# Mutating a nanobody against glutaredoxin

The target is glutaredoxin: MPKVILLYASWCHNCPKAEKIWRDLKEEHEFEYEEVDVESEEGQKIAQEYSVMAVPTTVIDGEVAFIGIPSKDEALESIK

The starting nanobody, numbered sequentially along its chain, is: EVQLVESGGGLVQPGGSLRLSCAASGFSFEYYWMSWVRQAPGKGLEWIGRIRPDGVTKYNPSLQSLVTISRDNSKNTLYLQMNSLRAEDTATYYCARTFFDTDLADYWGQGTTVTVSS

Modelled complex:
Amino acid sequence: MPKVILLYASWCHNCPKAEKIWRDLKEEHEFEYEEVDVESEEGQKIAQEYSVMAVPTTVIDGEVAFIGIPSKDEALESIK
Amino acid sequence: EVQLVESGGGLVQPGGSLRLSCAASGFSFEYYWMSWVRQAPGKGLEWIGRIRPDGVTKYNPSLQSLVTISRDNSKNTLYLQMNSLRAEDTATYYCARTFFDTDLADYWGQGTTVTVSS
């Protein structure tokens, strides 16, 4: 089962668009999903570990999968 | 390949103004924090300021009255406007892609040189 982490920030107006894509997919598919504020202590550790420099960024099973807003098709393919 | 190319440097008289540009390519510029840094001859690096993807800026307090950082995400371009230039502002000016609100950078431009001379 894939683990999807979406890194976001409160000031990030593109982040809600990515959140909607992943939340909609979570309603129809099985995967672990977390939204983590990149400015939180946990978010900072994840960003350092995977060299994340931008939001929104999607990390799947310990690898950066998307920088920016993914398409629904790309996001769905990444969890199969 | 990530590339950052500064331009707009040159010779300017004290009290003059200058606008520098940084053309970005090879990455999705609109999502990244960007910074301006300068290095005067024989000196260390001096941070000028940074700009968040949405345009919110923060400046070195000693320079904030002289500089304005802006960005045009549709053109993948970062700008530095400098006013009331002094001889001590003579330096090579670099743009950098930085880790969020830090002074850590993974890519730097080659720089553009500004000379302020009477």
């Amino acid at each position: 089962m894939p683990k999807v982490i979406l890194l976001y920030a409160s000031w990030c107006h593109n982040c809600p668009k990515a959140e909607k894509i992943w939340r909609d997919l979570k309603e129809e598919h099985e995967f672990e999903y977390e939204e983590v504020d990149v400015e939180s202590e946990e978010g900072q550790k994840i960003a350092q570990e995977y060299s994340v420099m931008a939001v929104p960024t999607t990390v799947i099973d310990g690898e950066v999968a998307f920088i920016g807003i993914p398409s629904k098709d790309e996001a769905l393919e990444s969890i199969k | 390949e990530v590339q950052l190319v500064e331009s707009g440097g040159g010779l300017v008289q004290p009290g003059g103004s200058l606008r520098l540009s940084c053309a970005a390519s090879g990455f999705s510029f609109e999502y990244y924090w960007m910074s301006w840094v300068r290095q005067a001859p024989g000196k260390g690096l001096e941070w000028i300021g940074r700009i968040r993807p949405d345009g919110v800026t923060k400046y070195n307090p000693s320079l904030q009255s002289l500089v304005t950082i802006s960005r045009d995400n549709s053109k993948n371009t970062l700008y530095l406007q400098m006013n009331s230039l002094r001889a001590e502002d003579t330096a090579t000016y670099y743009c950098a892609r930085t880790f969020f609100d830090t002074d850590l950078a993974d890519y730097w431009g080659q720089g553009t040189t500004v000379t302020v001379s009477s």

Every structure and outcome here reflects a computed view of the interface, and none is a laboratory measurement.

## Y31L and F99R

Y31L in CDR1 and F99R in CDR3 are evaluated together, and the predicted effect on binding is unfavorable. Binder Y31 rests against target N14, P56 and G68, whereas the smaller leucine only grazes that area. Arginine at 99 keeps target M53 but trades S51 for A47, and binder Y32 loses target I67. Neither mutation can be blamed alone, and the starting design remains the parent sequence.

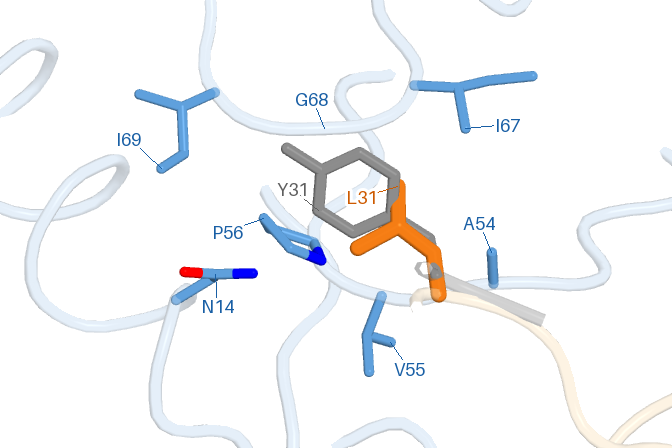
Y31L beside target N14, P56 and G68, with the old side chain gray, the new one orange and target residues blue. The close-ups each come from a single predicted structure, whose polar contacts are dashed; the description keeps to bonds found in a majority of the models.

## F99Y

Following F99Y, the binder is predicted to bind more tightly. The tyrosine stays against target M53 and gives up S51, while binder Y31 gains target V55 and I67. The benefit may therefore come from how CDR1 settles, more than from the added hydroxyl itself. This mutant becomes the parent sequence.

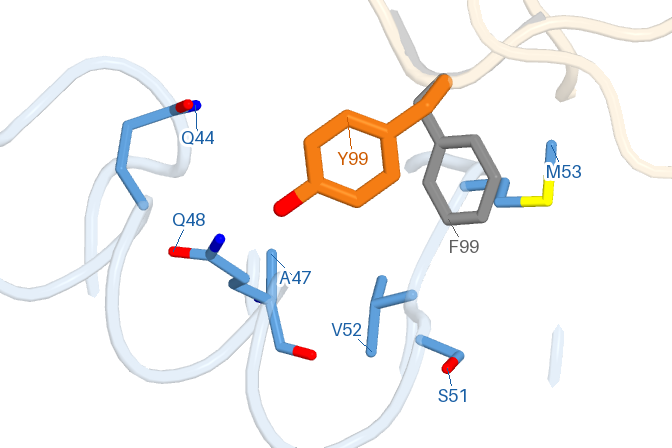
F99Y with target S51, V52 and M53.

## Y31L

If Y31L is made alone, the binder is expected to bind far worse. In the parent sequence, Y31 lies across target N14, V55, P56, I67 and G68, and its backbone hydrogen-bonds to that of V55. With leucine, no reliable binding arrangement emerges, suggesting that a branched aliphatic group cannot cover this patch as the broad ring does.

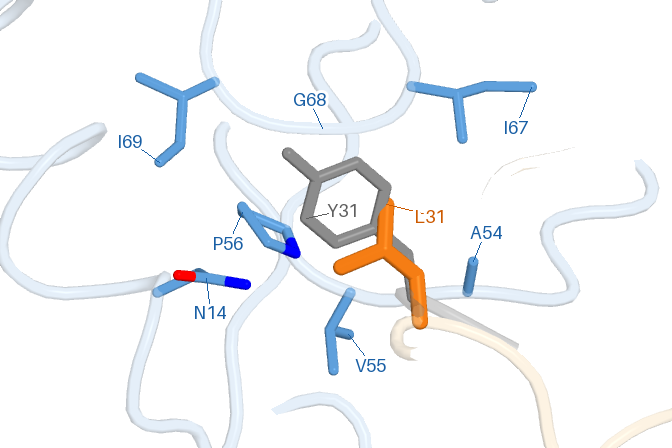
Y31L with target N14, V55, P56, I67 and G68.

## E30D and Y99N

For E30D with Y99N, the prediction is strongly unfavorable. Binder E30 only brushes target N14, while Y99 leans on target M53. The mutant cannot be placed confidently on the target. Replacing a ring with a small polar amide beside methionine is a plausible cost, but the shorter acid at 30 may also contribute.

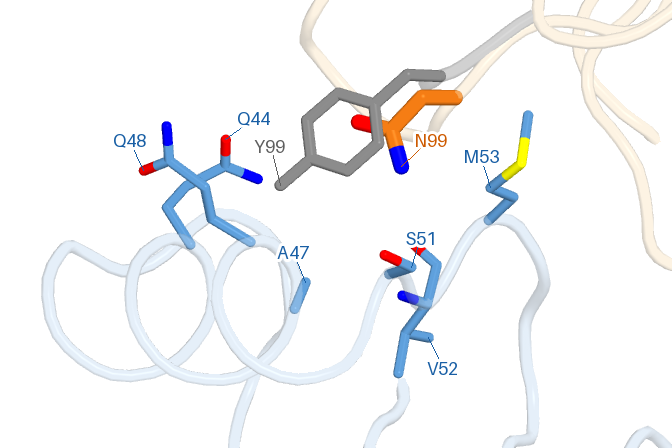
Y99N, laid onto the parent's pose, near target S51 and M53.

## W33R

Following W33R in CDR1, modelled binding is much weaker. The binder's tryptophan contacts target W11, A54 and V55, and the arginine mutant has no dependable pose. A flexible, charged side chain is probably a poor substitute for a flat indole against these nonpolar groups.

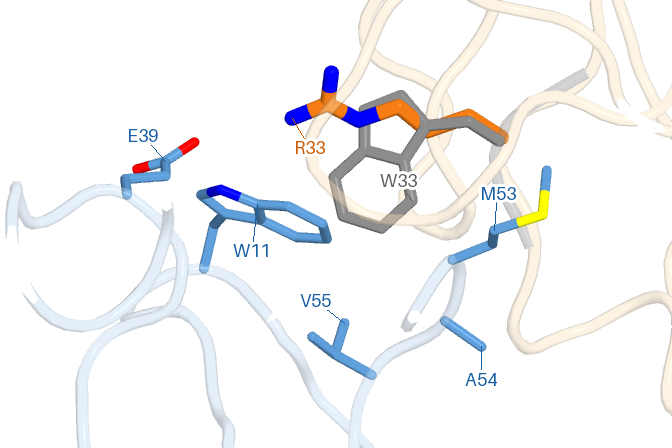
W33R, laid onto the parent's pose, near target W11, A54 and V55.

## R52M

If R52M is made in CDR2, the binder is predicted to bind far worse. Binder R52 lies against target W11, and with methionine the complex becomes uncertain. Arginine can hold its positive charge against an aromatic face, so a lost cation–π interaction could explain why a hydrophobic replacement does not suffice.

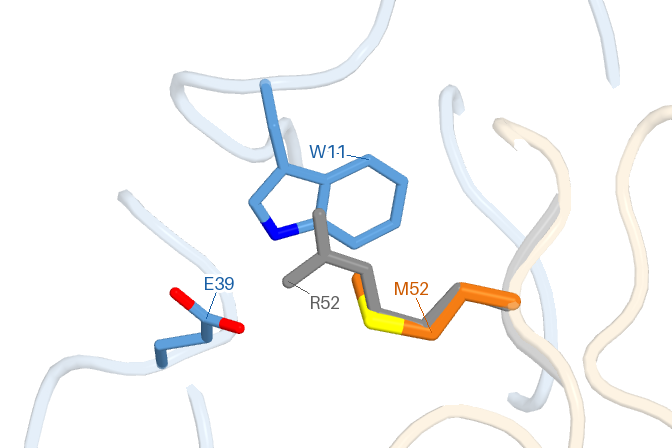
R52M, laid onto the parent's pose, near target W11 and E39.

## K58N and T98E

K58N in CDR2 and T98E in CDR3 are evaluated together, and the computed call is strongly unfavorable. Binder K58 has no lasting target contact and T98 only skims target M53, yet the mutant lacks a convincing pose. The contacts do not explain this, although both mutations make the binder more negative.

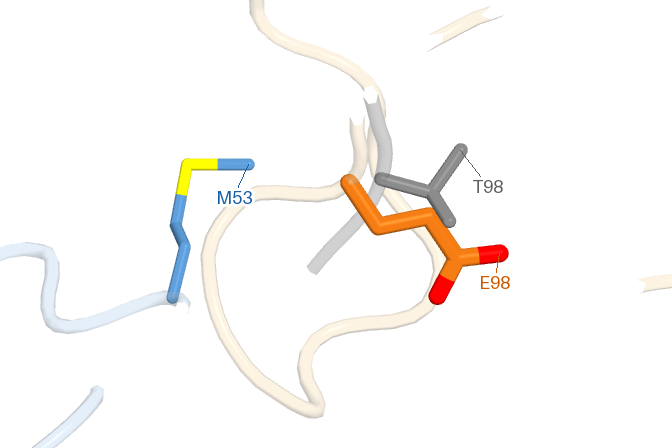
T98E, laid onto the parent's pose, near target M53.

## D54L and R97V

Following D54L and R97V, the binder is expected to bind much less tightly. Binder D54 in CDR2 sits against target W11, and R97 in CDR3 lightly touches target M53. The mutant has no reliable placement. Exchanging charged residues for branched hydrophobic ones might disturb either loop, but the two effects cannot be separated.

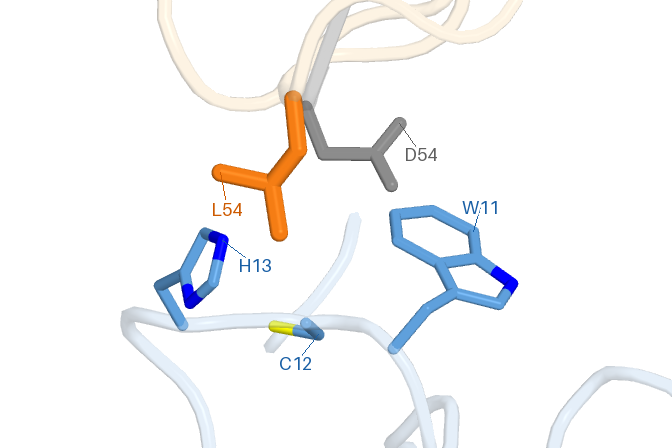
D54L, laid onto the parent's pose, near target W11, C12 and H13.

## P53V and R97V

If P53V accompanies R97V, predicted binding is far worse. Binder P53 meets target W11, R97 is at the edge of target M53, and again no trustworthy complex emerges. R97V is shared with the previous mutant, but each also alters a CDR2 contact, so the cause remains open.

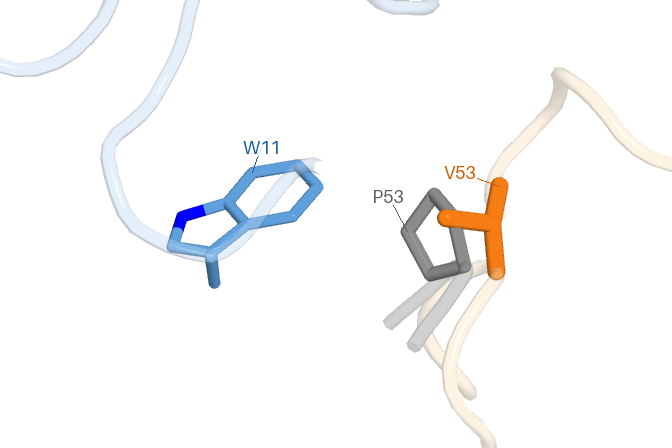
P53V beside target W11.

## P53L

For P53L alone, the predicted effect is strongly unfavorable. The proline's contact with target W11 gives way to an undefined pose. Proline both restricts the backbone and offers a compact ring to an aromatic neighbor, and leucine probably fills neither role.

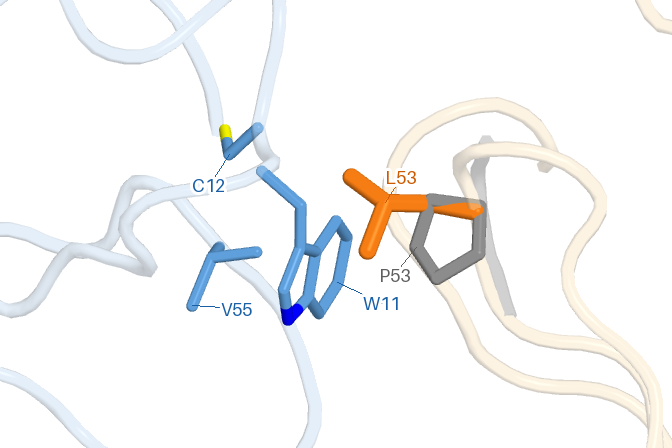
P53L, laid onto the parent's pose, near target W11, C12 and V55.

## F100Y

Following F100Y in CDR3, the binder is predicted to bind much less tightly. Phenylalanine nestles among target V38, A47, V52 and M53, whereas tyrosine lies against the polar target residues E39 and Q44. Binder W33 gains target M53, which does not compensate. The likely lesson is that a hydroxyl is costly to bury in this hydrophobic site, so the ring moves out.

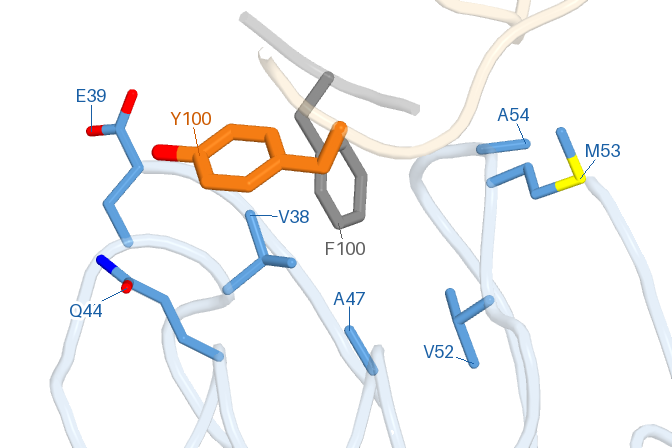
F100Y with target V38, E39, Q44, V52 and M53.

## Y99L

If Y99L is made, the binder is expected to bind worse. Both side chains contact target M53, so no change of partner explains the loss. An aromatic ring may simply suit the methionine's polarizable sulfur better than leucine does.

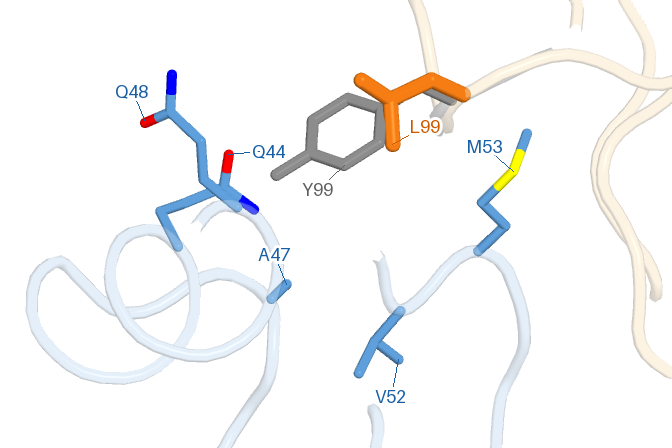
Y99L with target A47, V52 and M53.

## Y31H

For Y31H, the computed call is strongly unfavorable. Tyrosine spans target N14, V55, P56, I67 and G68, but the histidine mutant cannot be positioned with confidence. Histidine is aromatic, though smaller and more polar. Taken with Y31L, this suggests that the patch needs a large ring, perhaps with its hydroxyl.

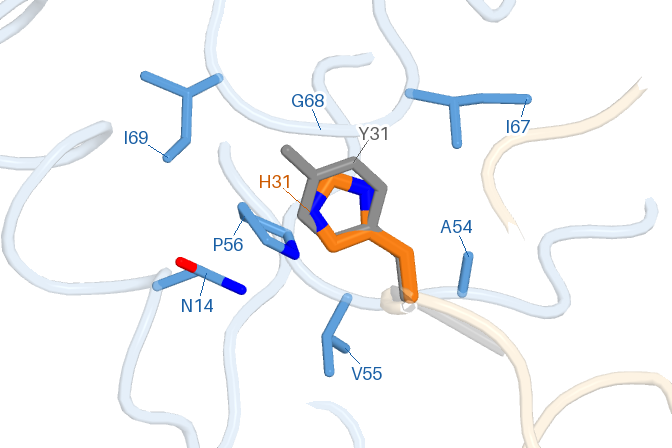
Y31H, laid onto the parent's pose, near target N14, P56 and G68.

## Y99F and L104R

Following Y99F and L104R in CDR3, modelled binding is tighter. The restored phenylalanine keeps target M53 and regains S51, while neither leucine nor arginine at 104 makes steady target contact.

This mutant differs from the starting design only by L104R, yet it outranks the F99Y mutant, which itself outranks the start. That points to a benefit from binder R104, although the contacts do not show why. Both mutations are carried into the new parent sequence.

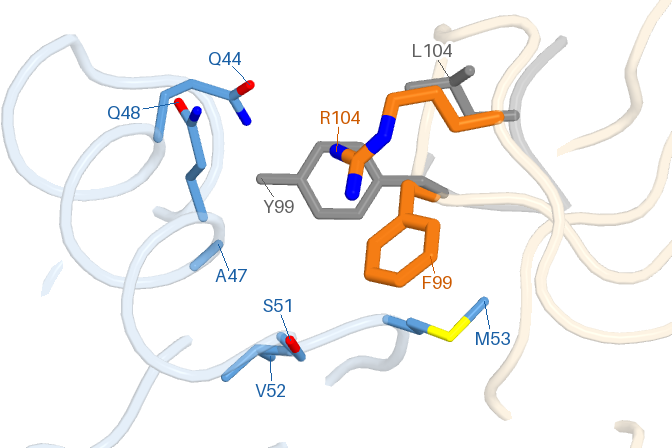
Y99F and L104R, shown with target S51, V52 and M53.

## P53V

If P53V is made alone, the binder is predicted to bind far worse. Valine still reaches target W11, but contacts shift elsewhere. Binder Y31 loses its packing and backbone hydrogen bond with target V55, binder W33 loses target A54, and binder F100 gains target W11 and A54. As with P53L, the result suggests that proline maintains a loop shape on which the wider interface depends.

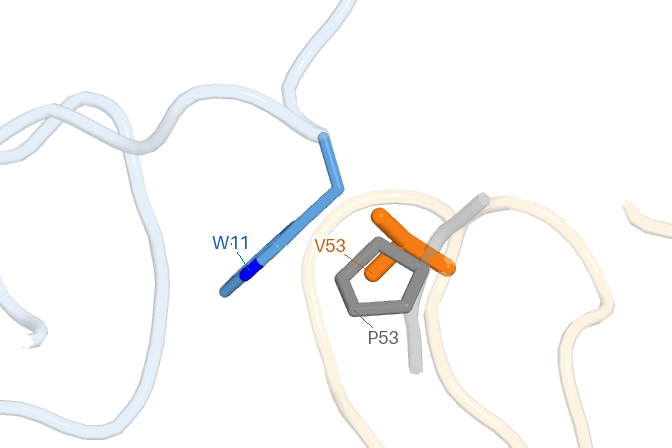
P53V next to target W11.

## T98I

T98I is evaluated, and the predicted effect is favorable. Isoleucine, like threonine, only grazes target M53. However, binder R97 now presses against that methionine, and binder F100 gains target A54 and V55. In exchange, binder E30 loses a hydrogen bond to target N14, and binder Y31 loses its packing and backbone hydrogen bond with target V55.

Isoleucine keeps threonine's β-branching without the hydroxyl, and may help by seating its CDR3 neighbors better. This mutant becomes the parent sequence.

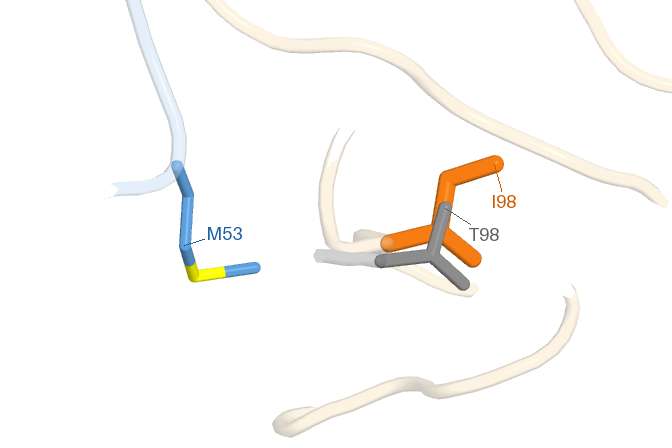
T98I beside target M53.

## E30D and D106E

Following E30D and D106E, the binder is expected to bind much less tightly. Binder E30 brushes target N14, and D106 in CDR3 rests on target M53. Both charges are preserved, yet no reliable pose remains, so side-chain length appears to matter at one or both positions.

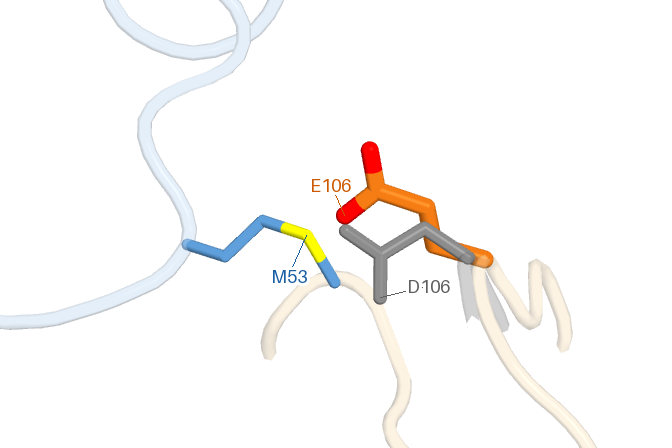
D106E beside target M53.

## Y32K

If Y32K is made in CDR1, predicted binding is far worse. Tyrosine covers target M53, A54 and I67, and the lysine mutant has no well-defined complex. A slender, charged chain probably cannot replace a ring on this nonpolar surface.

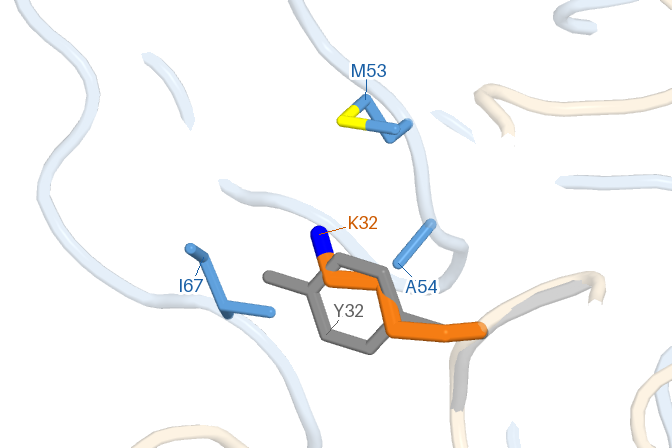
Y32K, laid onto the parent's pose, near target M53, A54 and I67.

## The final design: T98I and L104R

The best design overall carries T98I and L104R, with position 99 back at phenylalanine. It is predicted to bind far better than the start, with a confidently modelled interface.

Its sequence is: EVQLVESGGGLVQPGGSLRLSCAASGFSFEYYWMSWVRQAPGKGLEWIGRIRPDGVTKYNPSLQSLVTISRDNSKNTLYLQMNSLRAEDTATYYCARIFFDTDRADYWGQGTTVTVSS

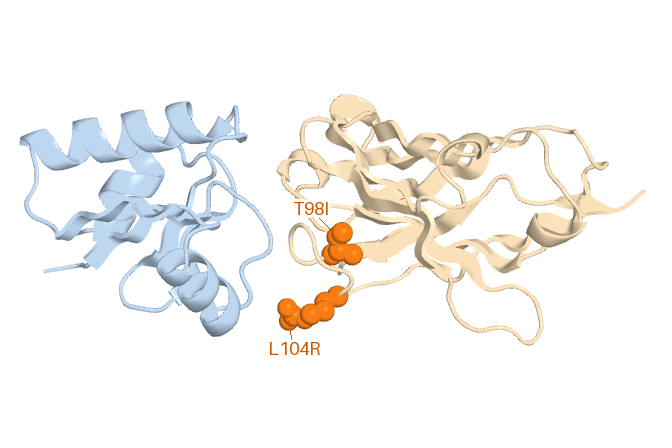
The final complex, with the target pale blue, the binder pale orange and side chains that differ from the start as orange spheres.

## What this target wants from a binder

The predictions favor aromatic side chains across CDR1. Binder Y31 covers target N14, P56 and G68 and, in the final design, hydrogen-bonds to the backbone of target I69. Binder Y32 covers target M53, A54 and I67. Around target W11, the preferred binder residues are tryptophan at 33, arginine at 52 and proline at 53.

In CDR3, the predictions favor a nonpolar phenylalanine at 100, against target V38 and V52 through V55. They also favor phenylalanine or tyrosine at 99, beside target M53, which binder R97 and D106 touch as well. Isoleucine at 98 and arginine at 104 appear to help indirectly.

The changes to avoid in the binder are smaller residues at 31, positive charges in place of the rings at 32 and 33, methionine at 52, valine or leucine at 53, leucine at 99 and a hydroxyl at 100. The mutations at 30, 54, 58, 97 and 106, along with T98E and arginine or asparagine at 99, appear only in pairs predicted to be unfavorable, so their individual effects remain unknown.